Tuning a minibinder against a bacterial regulatory protein

The starting design is a 67-residue minibinder for which modelling finds no dependable position on its target, the negative regulator of genetic competence, sporulation and motility. All structures and binding effects here are computed, not measured in a laboratory.

Target sequence: MTVDKLGDNKLLIKLDESDMENFELDFGKMSLENEDNQKVIIGLMRLACCRAGLDTNGKNVKIEAFSFGNECCILVTANPKKRKYRLKKSDSGLCWKMANASDFLNAVEVLYRSNICCRKSSAYEMSGNYYLVFDYFSLPKHMIRVLSEYGERQKHRNAAARVRENANLLCHTDAVAVIGKFLV

Starting binder: SKTTYPFTLPDENGNPKPYAMEVDEDAEDGPIGEGEFDSPLTEDQIEEVKEIMGERLSVNVELEEIN

Computed backbone of the complex, before any changes:
């Protein structure tokens, strides 16, 4: 029995007539539907993968058998299992927490003075903490830098939703402009 | 109609590995797209895909594994 590795994910197992006898394989019945042949072929595949260093753990394994006269070839292909993910729209916004009113007002003032339009911005207060929620997919880097100077991005997937449901609403729309107008 | 959005994620060695998401831009409810990956995504990879796709689609998105 010989084992040849073909690329990163394939083995070719060659069985001559003597090998077929030694393993008690009947080539005329090389169907994987035959339980006895299936057990022998799986055992040979495991031995060959171990010898050749082909990792089949957690992978989809395809086994193909071919006859060539009195010999048999078994092609083993190990493919990674594909993982599927779904993409959904989220009504969660980007959420930033400021520890006190001073940090909150400073962040708003800098954003306002920078003439940054944040129409989909809202502001909240809860237990002495202040929150800015932005209903955008991302923010410009210069806005992120300002917000990160005065507060902390809340990365929990429900952070914006929790703030909207539980915190005291200060301004529901265009919060940077509405609040910022009174700071200059 | 569906649109394919290609992108890359770094592998274990930091080399860019190509992936794609197929998005139904007309979908209003439920999943708007799907993608196939070679292994379960880490939390950091999930956030990176969300940021890439959110920017390209101009919406906030979530990413969930299909059982």
């Amino acid at each position: 029995m010989t084992v040849d590795k073909l690329g990163d994910n394939k083995l070719l197992i060659k069985l001559d007539e003597s090998d077929m006898e030694n393993f008690e394989l009947d080539f005329g019945k090389m169907s994987l539907e035959n339980e006895d042949n299936q057990k022998v072929i799986i055992g040979l595949m495991r031995l060959a993968c171990c010898r050749a260093g082909l990792d089949t753990n957690g992978k989809n394994v395809k086994i193909e058998a071919f006859s060539f006269g009195n010999e048999c070839c078994i092609l083993v292909t190990a493919n990674p299992k594909k993982r599927k993910y779904r993409l959904k729209k989220s009504d969660s916004g980007l959420c930033w927490k400021m520890a006190n009113a001073s940090d909150f007002l400073n962040a708003v003032e800098v954003l306002y003075r920078s003439n940054i339009c944040c129409r989909k911005s809202s502001a909240y207060e809860m237990s002495g903490n202040y929150y800015l929620v932005f209903d955008y997919f991302s923010l410009p880097k210069h806005m992120i830098r300002v917000l990160s100077e005065y507060g902390e991005r809340q990365k929990h997937r429900n952070a914006a939703a929790r703030v909207r449901e539980n915190a005291n609403l200060l301004c529901h729309t265009d919060a940077v402009a509405v609040i910022g107008k009174f700071l200059v | 109609s569906k649109t394919t959005y290609p992108f890359t994620l770094p592998d274990e060695n930091g080399n860019p590995k190509p992936y794609a998401m197929e998005v139904d831009e007309d979908a209003e409810d439920g999943p708007i797209g799907e993608g196939e990956f070679d292994s379960p995504l880490t939390e950091d990879q999930i956030e990176e895909v969300k940021e890439i796709m959110g920017e390209r689609l101009s919406v906030n998105v979530e990413l969930e594994e299909i059982n």

Each trial alters the template, meaning the best design so far, and is compared with it. Residues numbered up to 67 below are the binder's, and all higher numbers are the target's.

Trial 1. Is predicted binding impaired by P40E, which replaces a loop proline with glutamate?

Result: No, it's preserved. E40 rests against target R83, but with no clear gain the substitution is left behind.

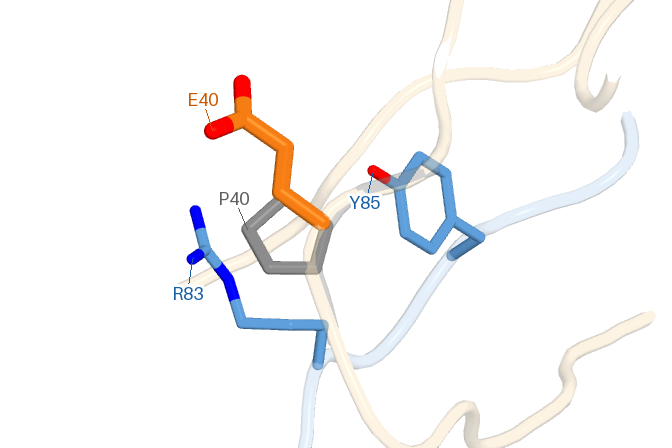
P40E with target R83 and Y85, showing the old side chain in gray, the new one in orange and target residues in blue. Only one of the repeated predictions is pictured each time, with dashes for its possible hydrogen bonds; the text counts only contacts that most of the models share.

Trial 2. True or false: N60S, which shortens a polar loop residue, would favor binding.

Result: False; predicted binding is about the same. S60 forms a backbone hydrogen bond with target S90, but the template stays unchanged.

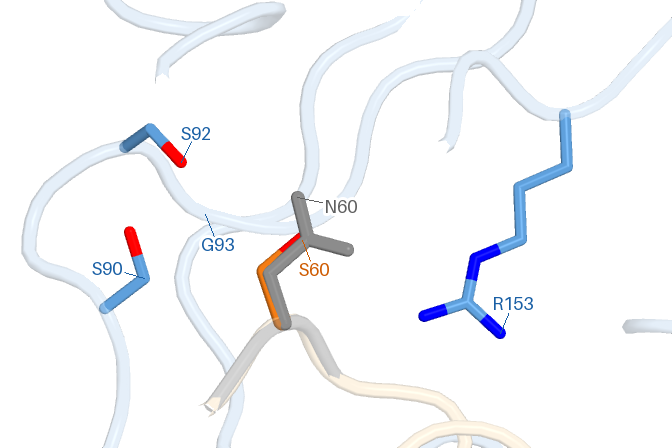
N60S with target S90, S92, G93 and R153.

Trial 3. Answer with up, down, or flat: how does N60D, placing an acid at that same position, affect predicted binding?

Result: Flat. The binder still has no settled placement, and N60 stays.

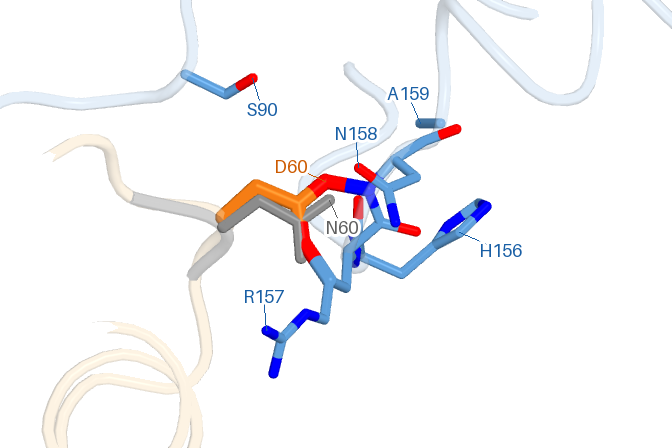
N60D with target S90, H156 and R157.

Trial 4. Is binding impaired by P31V, which trades another loop proline for a branched hydrophobic residue?

Result: No, it's predicted to hold level. The placement remains uncertain, and the substitution is dropped.

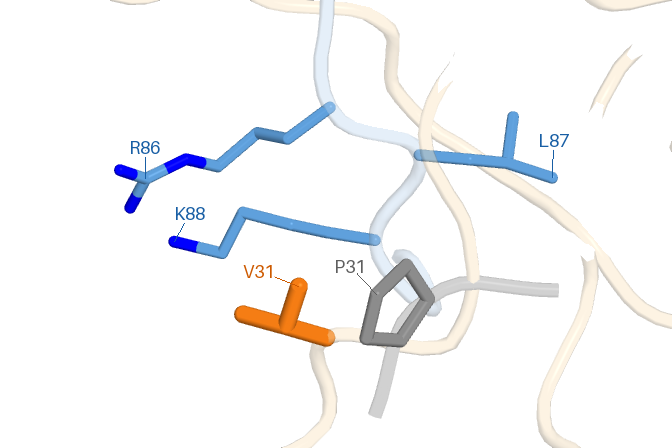
P31V with target R86, L87 and K88.

Trial 5. True or false: G54A, adding a methyl group in the binder's helix, would favor binding.

Result: False; computed binding is essentially unaffected. Alanine generally suits helices, but no reliable pose emerges, and G54 stays.

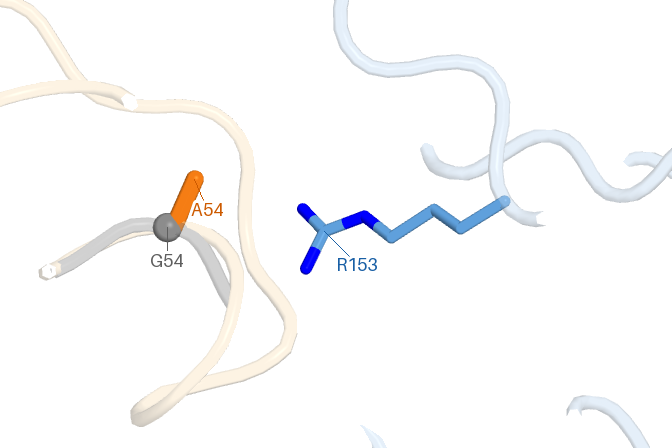
G54A with target R153.

Trial 6. L57A trims a loop leucine in the still unplaced binder. Does predicted binding go up, down, or stay flat?

Result: Up, and L57A enters the template. A57 nestles against target K89 and F137, and its backbone hydrogen-bonds to R153. The smaller side chain may let this loop approach the target more closely.

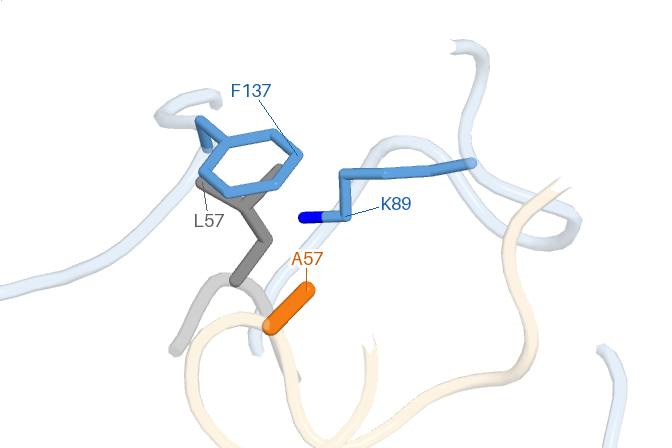
L57A with target K89 and F137.

Trial 7. Loop residue D26 forms a salt bridge with target K120. Is binding impaired by D26Q?

Result: Yes, predicted binding is impaired. The binder loses its defined position. Glutamine is polar but neutral, which suggests that the negative charge helps hold this loop to the lysine.

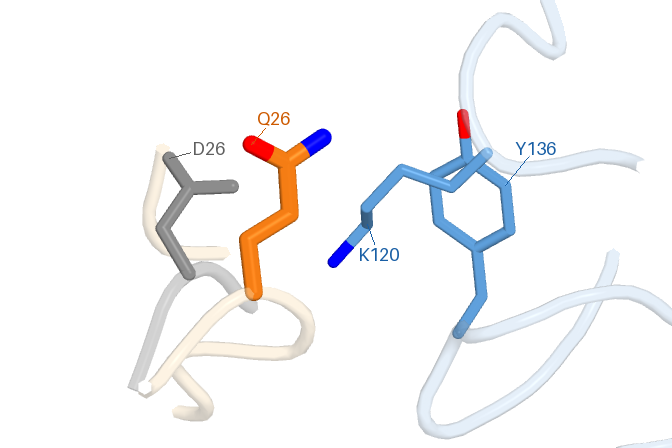
D26Q with target K120 and Y136.

Trial 8. In separate loops, P40 lies against target R83 and S58 hydrogen-bonds to target R153. True or false: P40E and S58D together would favor binding.

Result: True in the prediction, and both join the template. E40 still touches R83, while D58 forms salt bridges with R153 and K155 and a backbone hydrogen bond to R153. Target S138 gains a hydrogen bond from binder Y5 and loses one from R56. Charge pairing is a plausible reason, but S58D is not tested alone, and P40E was neutral on a different template, so the credit belongs to the pair.

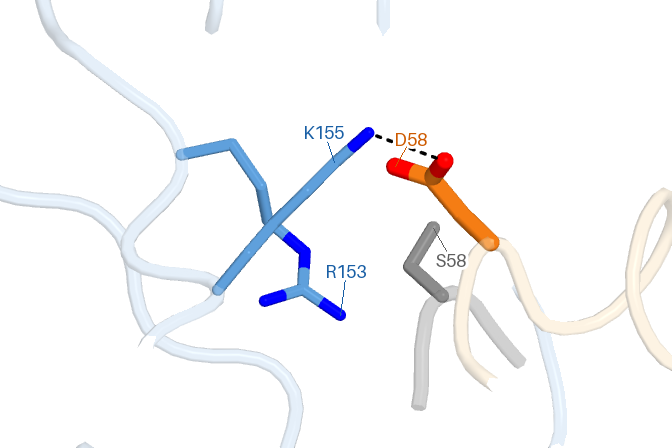
S58D with target R153 and K155.

Trial 9. L63, in the binder's fourth strand, sits against target Y85 and L87. Up, down, or flat: how does L63I affect predicted binding?

Result: Down. I63 keeps Y85 but no longer reaches L87, and contacts shift elsewhere, including loss of the salt bridge from binder E36 to target K84. Isoleucine branches nearer the backbone and probably spans this hydrophobic patch less well.

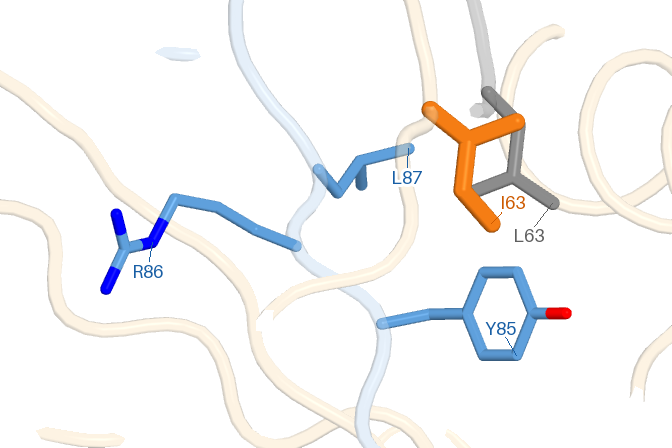
L63I with target Y85, R86 and L87.

Trial 10. On the same strand, E65 makes a salt bridge with target R83 and leans on Y85. Is binding impaired by E65R?

Result: Yes, it's predicted to weaken. R65 still touches Y85 but puts a positive charge beside R83, likely turning attraction into repulsion.

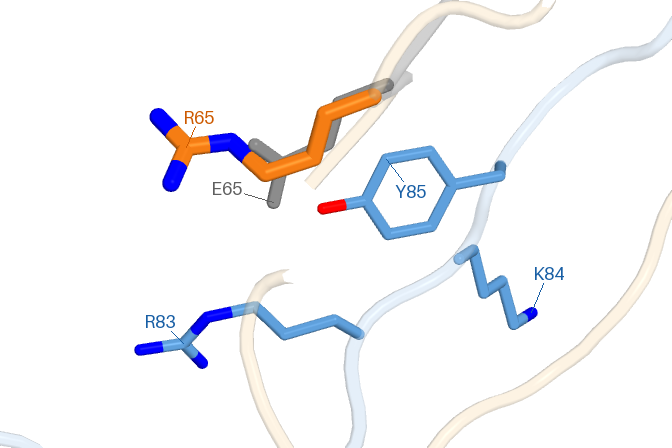
E65R with target R83, K84 and Y85.

Trial 11. Just past that strand, I66 pairs its backbone with target K84 and packs against K84 and R86. True or false: I66Y would favor binding.

Result: False; it's predicted to disfavor binding strongly. No trustworthy pose remains. The bulky ring may not fit where isoleucine lies along those long side chains.

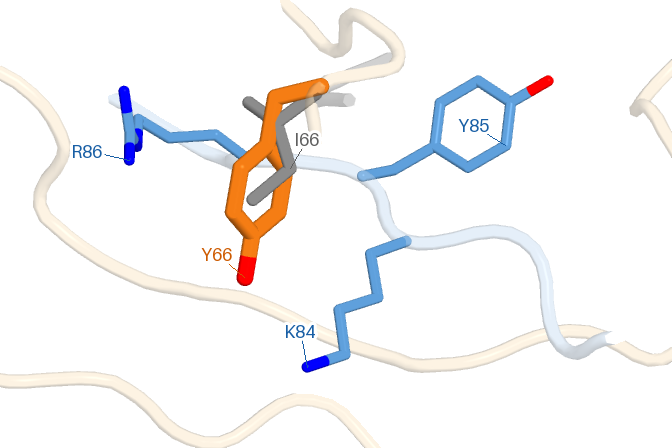
I66Y with target K84, Y85 and R86.

Trial 12. E65Y puts an aromatic ring in place of the glutamate that meets target R83 and Y85. Is predicted binding up, down, or flat?

Result: Down. Y65 touches both residues but cannot form the salt bridge. Since arginine and tyrosine both fall short here, the negative charge appears to be what counts.

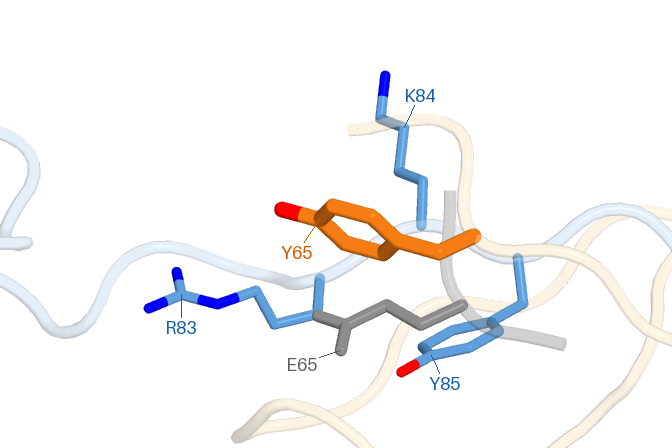
E65Y with target R83, K84 and Y85.

Trial 13. Loop residue E25 rests on target Y136, hydrogen-bonds to the backbone of F137, and bonds to K120 through its own backbone. Is binding impaired by E25A?

Result: Yes, severely, according to the prediction. The binder's position becomes uncertain, probably because alanine lacks the reach and the hydrogen-bonding group that anchor this loop.

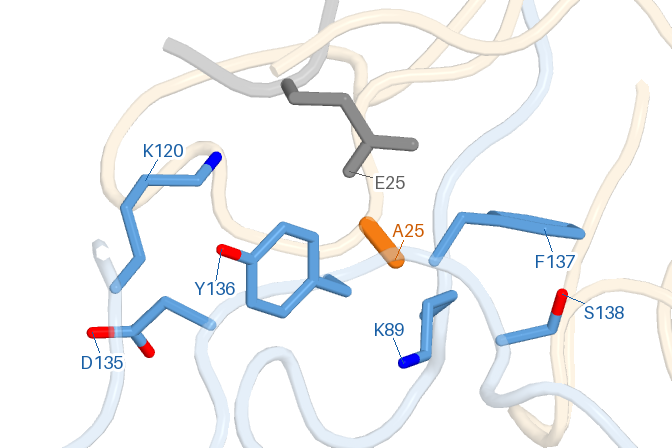
E25A with target K120, Y136, F137 and S138.

Trial 14. F37, in the third strand, pairs its backbone with target R83 and packs against Y85. True or false: F37G would favor binding.

Result: False; computed binding is far weaker, with no settled pose. Glycine removes the ring and makes the backbone more flexible, and either change could undermine the strand pairing.

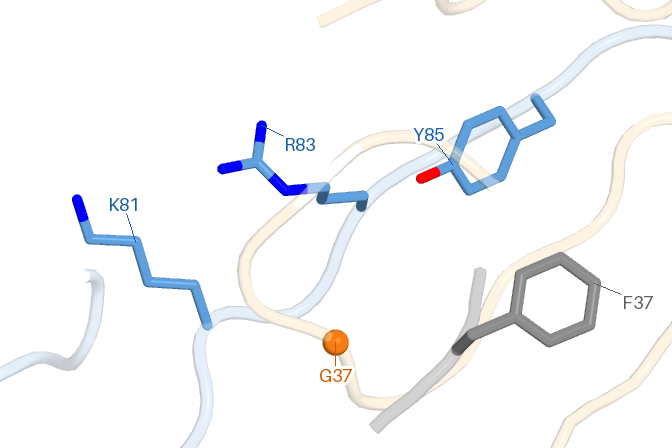
F37G with target K81, R83 and Y85.

Trial 15. T8, in the first strand, makes no lasting contact with the target. Up, down, or flat: how does T8S affect predicted binding?

Result: Up by a large margin, and T8S joins the template. S8 has no lasting contact either. Elsewhere, E25 gains contacts with target F137 and S138, and the A27 backbone bonds to K120, while Y5 leaves F137 and S138 and M21 leaves L87. The binder may settle differently, but the contacts do not explain how serine causes this.

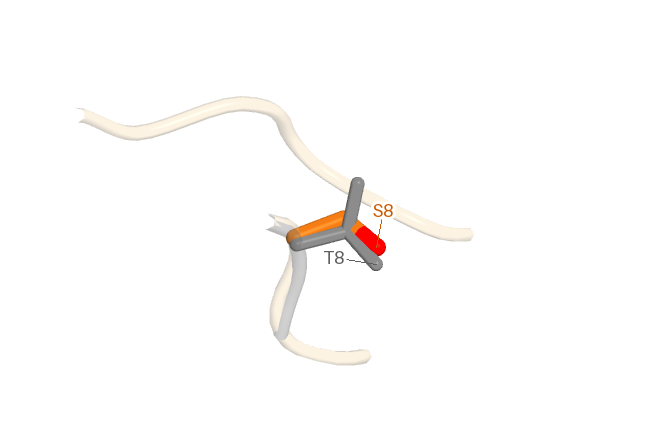
T8S in close-up, with no target residue near enough to draw.

Trial 16. E55, in the helix, has no consistent partner on the target. Is binding impaired by E55R?

Result: Yes, predicted binding falls sharply. R55 finds no partner either. Binder I32 gains contacts with target L87, but V23 loses F137, and E25 loses K120 and Y136. The charge reversal seems to act indirectly, by a route that is unclear.

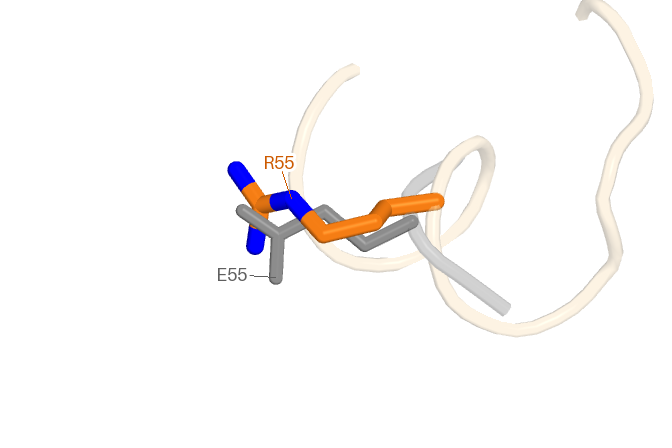
E55R in close-up, with no target residue near enough to draw.

Trial 17. N67 ends the binder chain and has no stable hold on the target. True or false: N67E would favor binding.

Result: False; it's expected to disfavor binding greatly. The variant cannot be placed reliably, and the contacts offer no explanation.

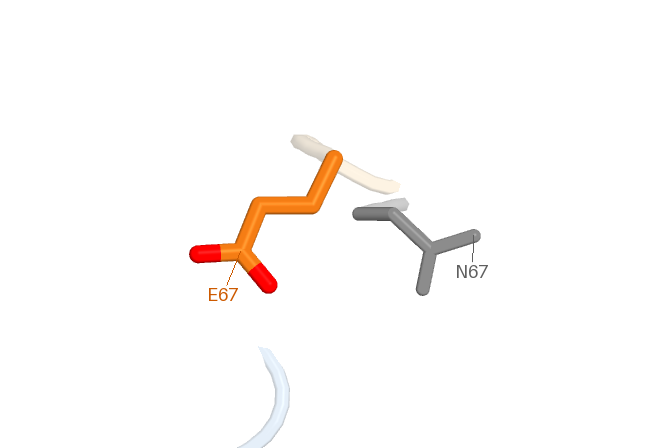
N67E in close-up, with no target residue near enough to draw.

Trial 18. G33, in the third strand, pairs its backbone with target L87. Does G33R send predicted binding up, down, or leave it flat?

Result: Down, steeply. The binder loses its defined pose. Arginine may crowd the paired strands, and its charge is likely unwelcome beside target R86 and K88.

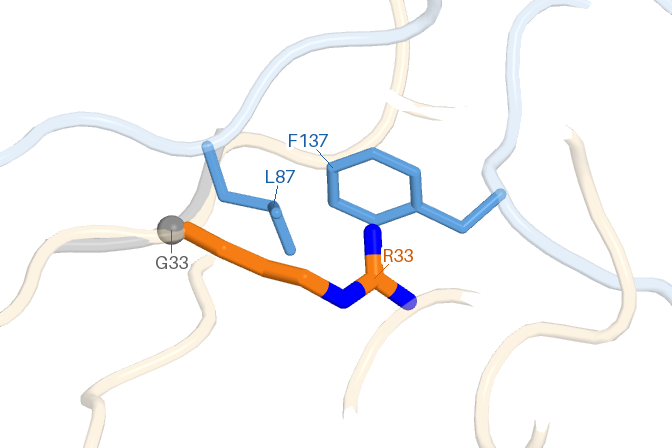
G33R with target L87 and F137.

The best design carries T8S, P40E, L57A and S58D. It has a confidently modelled interface and is predicted to bind far better than the start.

Final binder: SKTTYPFSLPDENGNPKPYAMEVDEDAEDGPIGEGEFDSELTEDQIEEVKEIMGERADVNVELEEIN

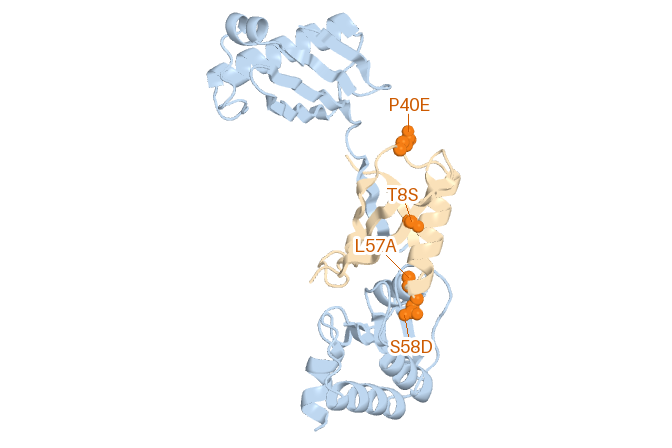
The whole final complex, with the target in pale blue, the binder in pale orange and side chains that differ from the start as orange spheres.

The predictions favor a binder that pairs backbones with the target's basic strand from R83 to K88. G33, G35 and F37 do so from one side, and E62, E64 and I66 from the other. Hydrophobic side chains cover target Y85 and L87, with phenylalanine preferred at 37 and leucine at 63, while glycine suits 33 and isoleucine suits 66. Acids meet the positive charges: E34 pairs with R86, D38 with K82, and E65 with R83.

Around target K120 and Y136 to S138, the predictions favor keeping the acidic E25 and D26, with the nonpolar V23, P31, V59, V61 and a small A57 against F137. D58 meets F137, L139 and R153 through hydrogen bonds, although its earlier salt bridges are absent from the final model.

The changes to avoid are removing the acids at 25, 26 or 65, adding bulk at 33 or 66, and reducing hydrophobic reach at 37 or 63. Positions without direct contact matter too: the predictions prefer serine to threonine at 8, glutamate to arginine at 55, and asparagine to glutamate at 67.